Swapping side chains on a minibinder for a DUF3168 protein

The target is a DUF3168 domain-containing protein from the bacterial family Desulfovibrionaceae, and the sequence used here may be one domain of it. The site spans a helical surface and its neighbouring loops.

Target sequence: MTHLIMKSIKTLFESHIKGDSENDIAELLAPKQGYETLQSVQVFEDAIPDKKSDEAAYPCLVIRWVEGTEDDDSATETFEVLVCAFSDEGREIAESWAGVIAGRVRSILRQTRLIGGNRFQRVGDIKSINAKFDPGEKHFSHHYVTIRSQWQYPLPDITSMEG

Starting minibinder, 85 residues: SRPMTSYEKLMETMVIVRDVLKKHGLKNLNLRNPKHREIFKEILKEVEKKFGRKLTKDEKKIVKIIAEDFDEEAEFLVERYLEEQ

Predicted structure:
């Protein structure tokens, strides 16, 4: 189920990339390196492709599986969305854009209880983890925010399988 | 005077959004609410006044995103920016 949940999370965010005023859904759009022009945020599974330059890959989301747990009735799998921003204009602007994109990611997740054809239900808290810079560094081009969510699905009834 | 940088445009927009939201007792906008659509128009006017020009369609979408998704992280970014000023 892990790969189906990962694809469903990717599909969720990609559906918001195009935006649609009819659905009153928040758009997942951010400027590449400025304010005046929006670009779609790219969505990758597991990692940013090695062949892409920072200009070609950023801004992006990277969807990662973290862990899974299960009981007799259900499985719960933890995924993270790594929000990745880049700017050569200064250390605060990459962080600020990562924050804006992360706000949108949280909003999309908060509004979305079910994905994957209603097979996977978001449970528990949405948790955000901000990466920090060394306070003395004057250069950096990248900033990352991690947003974790948990997705639950039912397991087959063992009693019915015994027959 | 010199043009605003991209960072200054973003952060001044976030300051305006924060201030107008506080003025109306809101944490963020929900544009399904007609009152919030009027508040959004107020925000756009203040940003246009700050920029000294009309906003583009994309810039209006950026203002919308910031206002709809405003949260504690956005507040932190605003507070840090204002301390630097």
């Amino acid at each position: 189920m892990t790969h189906l949940i990962m694809k469903s999370i990717k599909t969720l965010f990609e559906s918001h990339i195009k935006g649609d005023s009819e659905n009153d859904i928040a758009e997942l759009l951010a400027p590449k390196q400025g304010y005046e022009t929006l670009q779609s945020v790219q969505v990758f599974e597991d990692a940013i492709p090695d062949k892409k330059s920072d200009e070609a890959a950023y801004p992006c989301l990277v969807i990662r599986w973290v862990e899974g747990t299960e009981d007799d009735d259900s499985a719960t799998e933890t995924f993270e969305v790594l929000v990745c921003a880049f700017s050569d204009e200064g250390r605060e602007i990459a962080e600020s854009w990562a924050g804006v994109i992360a706000g949108r990611v949280r909003s999309i997740l908060r509004q979305t209880r079910l994905i994957g054809g209603n097979r996977f239900q978001r449970v528990g808290d949405i948790k955000s983890i901000n990466a920090k810079f060394d306070p003395g560094e004057k250069h950096f081009s990248h900033h990352y925010v991690t947003i974790r969510s948990q997705w639950q699905y039912p397991l087959p009834d063992i009693t019915s399988m015994e027959g | 005077s010199r043009p605003m940088t991209s960072y200054e445009k973003l952060m001044e927009t976030m300051v305006i959004v924060r201030d107008v939201l506080k003025k109306h007792g809101l944490k963020n906008l929900n544009l399904r609410n007609p009152k919030h659509r009027e508040i959004f128009k107020e925000i756009l006017k203040e940003v246009e006044k700050k920029f000294g020009r009309k906003l583009t369609k994309d810039e209006k979408k950026i203002v919308k995103i910031i206002a709809e998704d405003f949260d504690e992280e956005a507040e932190f970014l605003v507070e840090r920016y204002l301390e630097e000023q």

In the starting model, binder helices 1 and 3 cover a hydrophobic patch that includes target Y35, L38, I93 and W97. Acidic binder residues face target R104 and R106, while helix 4 reaches target E95. All structures and binding effects here come from computed complexes and assessments of their interfaces, not from measurements. Each mutant is built on the best design so far, the incumbent, and compared with it.

The first mutant swaps F to S at position 51, in helix 2, and predicted binding is reduced. The phenylalanine rests against target Y35, whereas serine keeps no lasting contact, probably because it is too small and polar to replace the ring. F51 stays.

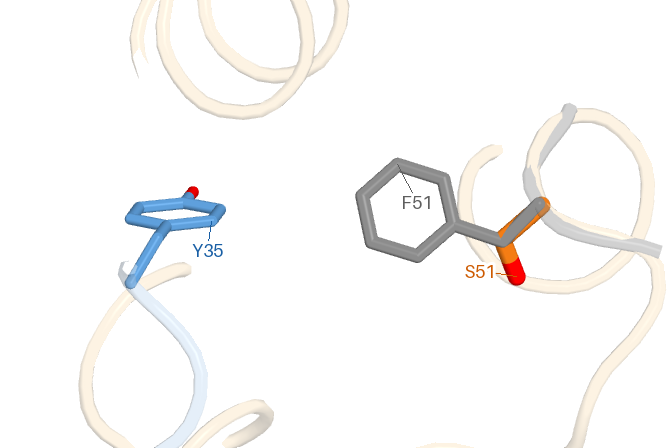
F to S at position 51 beside target Y35, with the old side chain in gray, the new one in orange and the target in blue. Dashes in these pictures mark polar contacts in a single prediction; the description keeps to bonds found in a majority of the models.

Next come F to Y at position 70, in a loop, and F to K at position 76, in helix 4. Predicted binding is greatly improved. Neither position touches the target consistently before or after, so local contacts do not explain the gain. Elsewhere, binder S6, Y7 and L10 gain packing against target I93, S96 and V100 respectively, while binder K61 stops packing against target E27. Helix 1 may be seated better, though neither swap can be credited alone. Both enter the incumbent.

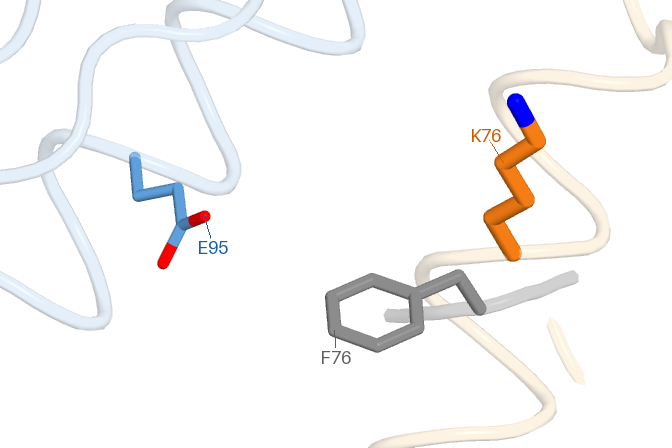
F to K at position 76, shown with target E95.

Swapping E to V at position 73, in helix 4, has a negative predicted effect. Glutamate lies against target R106 and S128, but valine reaches only R106, and helix 1 loses some packing. A short, branched hydrophobe seems a poor match for this polar spot, and E73 is retained.

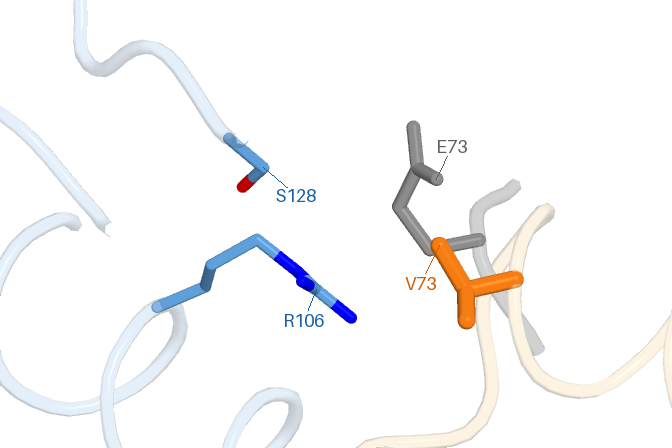
E to V at position 73, with target R106 and S128.

A triple mutant combines S to W at position 6, E to H at position 59 and D to W at position 71. Predicted binding is sharply reduced, and the binder can no longer be placed reliably. In the incumbent, S6 in helix 1 hydrogen-bonds to target E89, E59 in helix 3 sits near the like-charged target E36, and loop residue D71 forms salt bridges with target R106 and R110. Bulky tryptophans could disrupt either polar attachment. All three swaps are dropped.

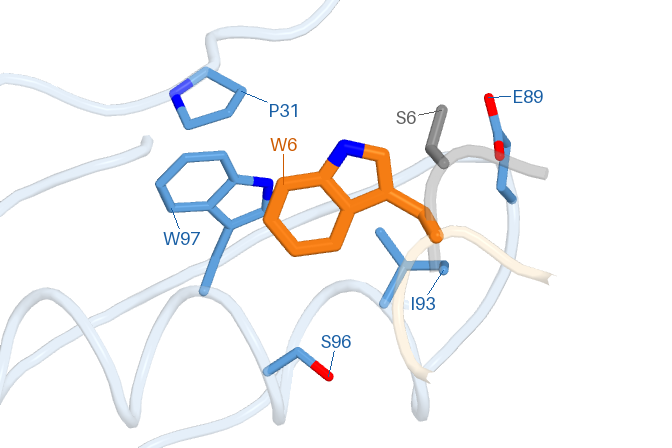
S to W at position 6, among target P31, E89, I93, S96 and W97.

With S to Y at position 6, T to K at position 56 and E to F at position 68, the predicted effect is strongly negative. Beforehand, binder S6 meets target E89 and I93, loop residue T56 grazes target E36, and E68 in helix 3 pairs with target R104. The mutant has no dependable bound arrangement and is discarded. Crowding at position 6 is one possible cause.

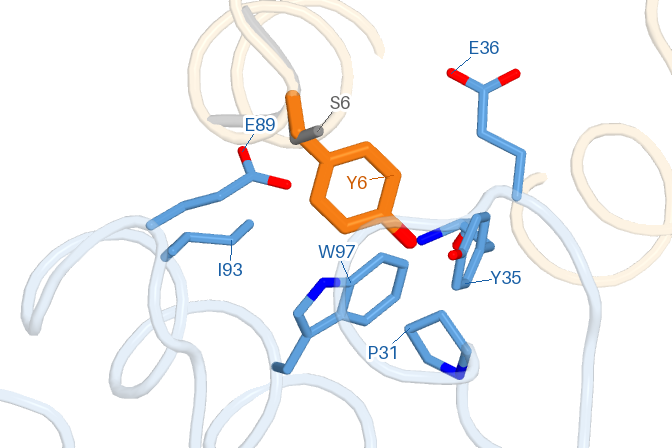
S to Y at position 6, overlaid on the incumbent's pose near target Y35, E89 and I93.

A lone swap of E to G at position 68 greatly reduces predicted binding. The glutamate's salt bridge to target R104 is removed, and the binder's placement becomes uncertain. Charge need not be the reason, since glycine is also very flexible and may loosen helix 3. The incumbent stands.

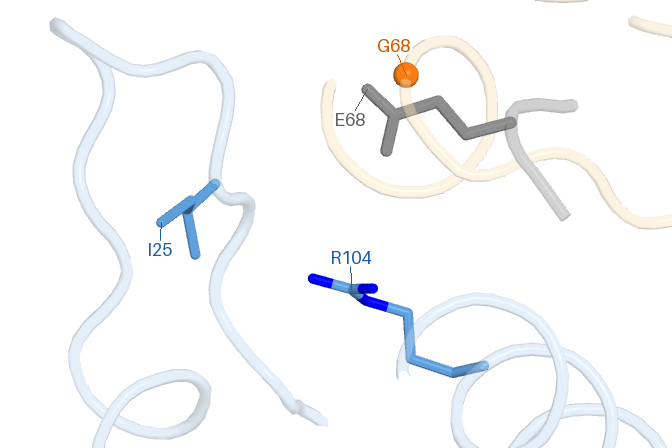
E to G at position 68, with target I25 and R104.

The next mutant pairs S to D at position 6 with D to E at position 71. Predicted binding is much reduced, with no trustworthy complex to inspect. Aspartate would put a negative charge where serine hydrogen-bonds to the acidic target E89. Glutamate at 71 keeps its charge, but its extra length might misalign the bridges to target R106 and R110. Either could be responsible, and neither is kept.

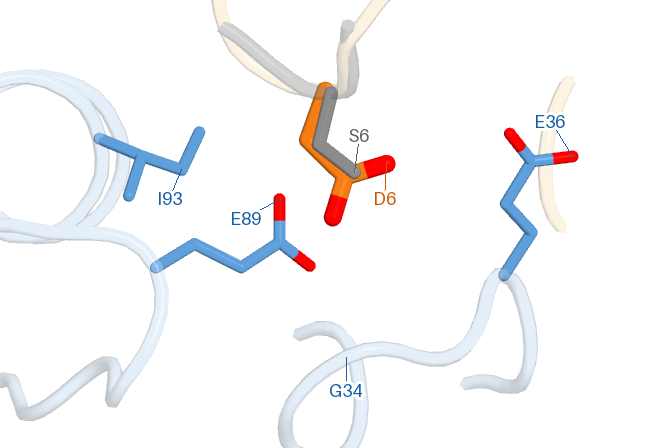
S to D at position 6, overlaid on the incumbent's pose beside target G34, E36, E89 and I93.

For D to L at position 58 together with E to Y at position 73, the predicted effect is large and negative. In helix 3, leucine still touches target L38 but cannot make aspartate's hydrogen bond to that residue's backbone. Tyrosine keeps the contacts with target R106 and S128 and adds a hydrogen bond to the S128 backbone. That addition may be outweighed by the loss at 58 and by thinner packing along helix 1. The pair is set aside.

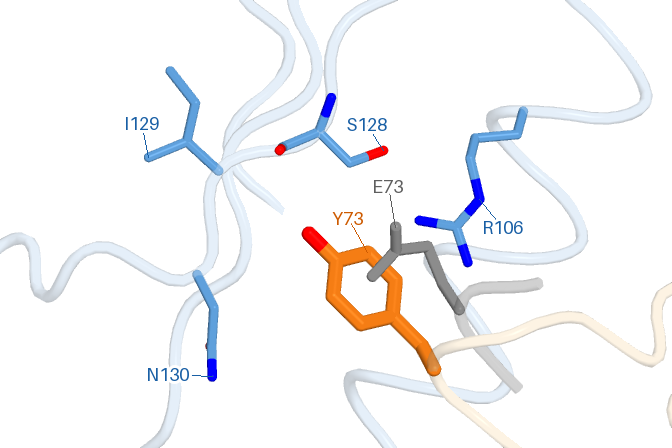
E to Y at position 73, with target R106, S128, I129 and N130.

Two helix 3 swaps, I to Y at position 65 and E to L at position 68, leave predicted binding essentially unchanged. Tyrosine preserves isoleucine's contact with target R104 and adds a hydrogen bond to target E27. Leucine gives up the salt bridge to R104 and finds no stable partner. That bridge therefore looks dispensable here, which supports a backbone explanation for the glycine result. The incumbent remains.

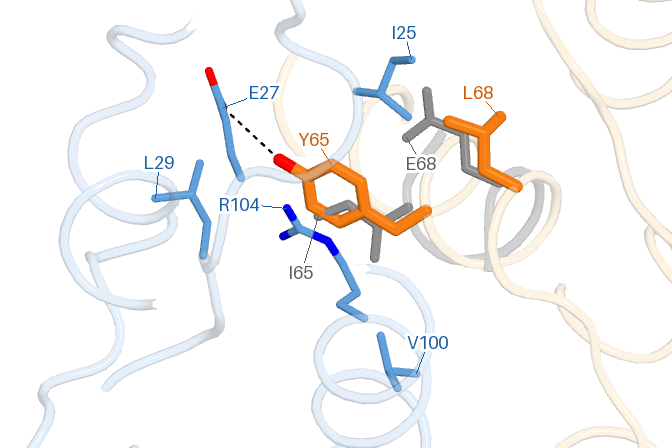
I to Y at position 65 and E to L at position 68, with target I25, E27 and R104.

Combining Y to F at position 7 with D to S at position 58 strongly reduces predicted binding. The original tyrosine, in helix 1, lies across target E92, I93 and S96, and the aspartate bonds to the backbone of target L38. The mutant cannot be positioned with confidence and is not kept. Both mutants that replace D58 fare poorly, hinting that its hydrogen bond matters, although each carries a second swap.

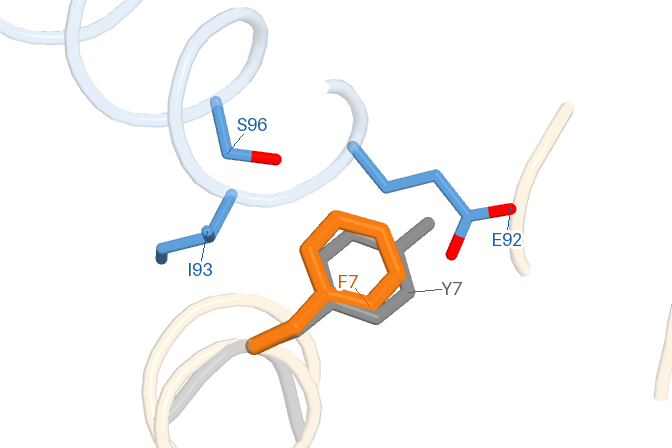
Y to F at position 7, overlaid on the incumbent's pose with target E92, I93 and S96.

Changing A to N at position 74, in helix 4, improves predicted binding. Alanine only brushes target R106, whereas asparagine hydrogen-bonds to the backbone of target G99. Binder L77 also gains contact with target E95. Glycine leaves its backbone accessible, which plausibly suits a short amide side chain. This mutant becomes the incumbent.

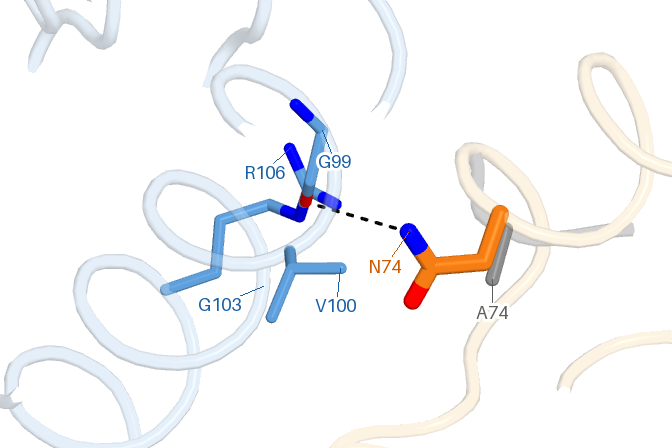
A to N at position 74, with target G99, V100, G103 and R106.

The predicted effect of Y to R at position 7 plus L to G at position 77 is negative. Arginine gains a salt bridge with target E92 and still touches target I93, but loses tyrosine's contact with target S96. Glycine gives up leucine's packing against target E95 and may weaken helix 4. The new charge pair apparently does not cover these losses, so Y7 and L77 stay.

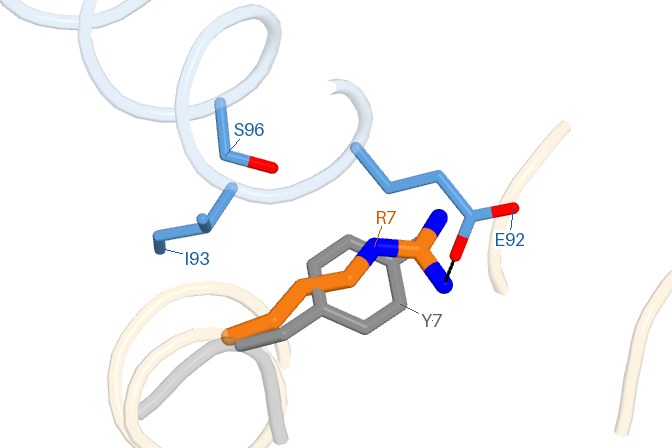
Y to R at position 7, with target E92, I93 and S96.

Another mutant carries M to F at position 14, E to L at position 68 and E to H at position 84. Predicted binding is improved. In helix 1, phenylalanine meets target V100 as methionine does. Leucine trades the bridge to target R104 for hydrophobic contact with target I25, while position 84, in helix 4, has no regular partner either way. Binder L31 and R32 now reach target D24 and N23 respectively, and binder K64 forms a salt bridge with D24. A few contacts go, including the hydrogen bond from binder D69 to target S107. Closer engagement of the target loop may explain the gain, and all three swaps are carried forward.

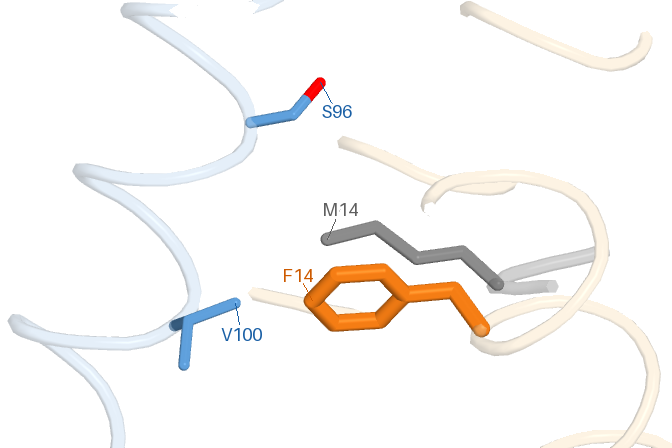
M to F at position 14, with target S96 and V100.

Swapping M to Q at position 11 and I to K at position 65 has a strongly negative predicted effect. In the incumbent, M11 in helix 1 only skims target S96, while I65 rests on target L28. Lysine would bring charge to that hydrophobic contact, though without a reliable model of the complex this remains a guess. Both swaps are rejected.

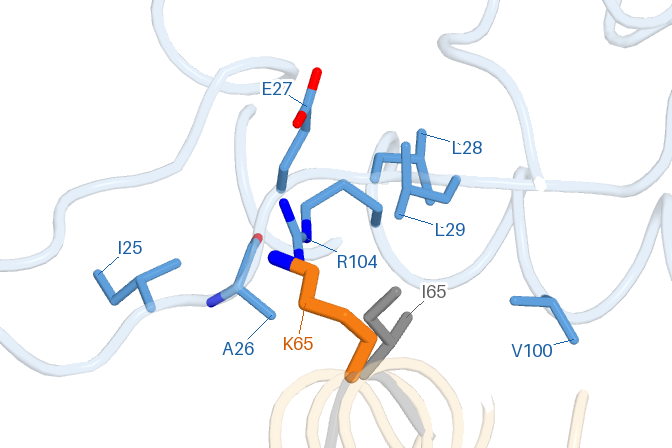
I to K at position 65, overlaid on the incumbent's pose near target L28, V100 and R104.

With K to P at position 64, I to E at position 65 and L to M at position 77, predicted binding is again greatly reduced. The original residues bridge to target D24, touch target L28 and lean on target E95 respectively, and no convincing complex emerges without them. Proline may distort helix 3, and glutamate is an unlikely partner for leucine. The incumbent is retained.

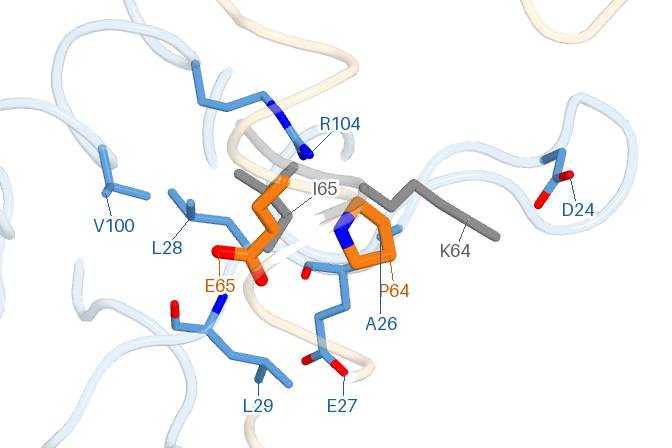
I to E at position 65 and K to P at position 64, overlaid on the incumbent's pose near target D24, A26 and L28.

The best design overall carries F14, L68, Y70, N74, K76 and H84. Its predicted binding is greatly improved over the start, and its interface is modelled with confidence.

Final sequence: SRPMTSYEKLMETFVIVRDVLKKHGLKNLNLRNPKHREIFKEILKEVEKKFGRKLTKDEKKIVKIIALDYDEENEKLVERYLEHQ

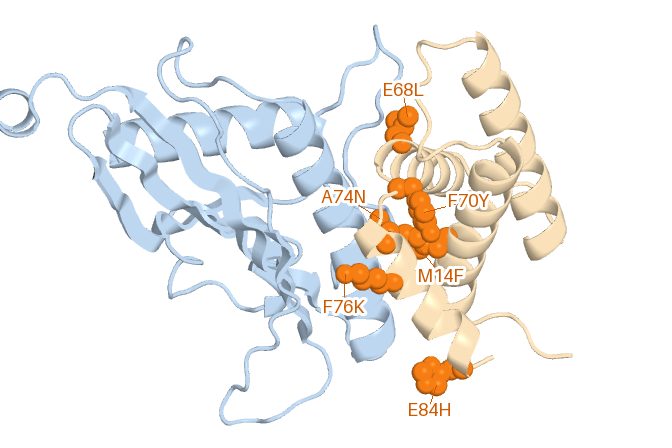
The final complex, with the target in pale blue, the binder in pale orange and side chains that differ from the start as orange spheres.

Against this target, the predictions favor a hydrophobic centre with polar attachments around it. Binder Y7, L10, F14, I62 and I66 cover target I93, W97 and V100, while binder I65 and L68 meet target L28 and I25. Around them, the favored design has acids at 69 and 71 for the target's arginines, and bases at 64 and 80 for target D24 and E95. It keeps glutamate at 73 and leucine at 77, and uses short hydrogen-bonding side chains at 6, 58 and 74. Y70 and K76 are favored as a pair despite having no steady contact.

The predictions argue directly against serine at 51, glycine at 68 and valine at 73. Less certainly, because those swaps come in combinations, they disfavor bulk or negative charge at 6, charge at 65, proline in helix 3, glycine at 77, and replacing Y7, D58 or D71.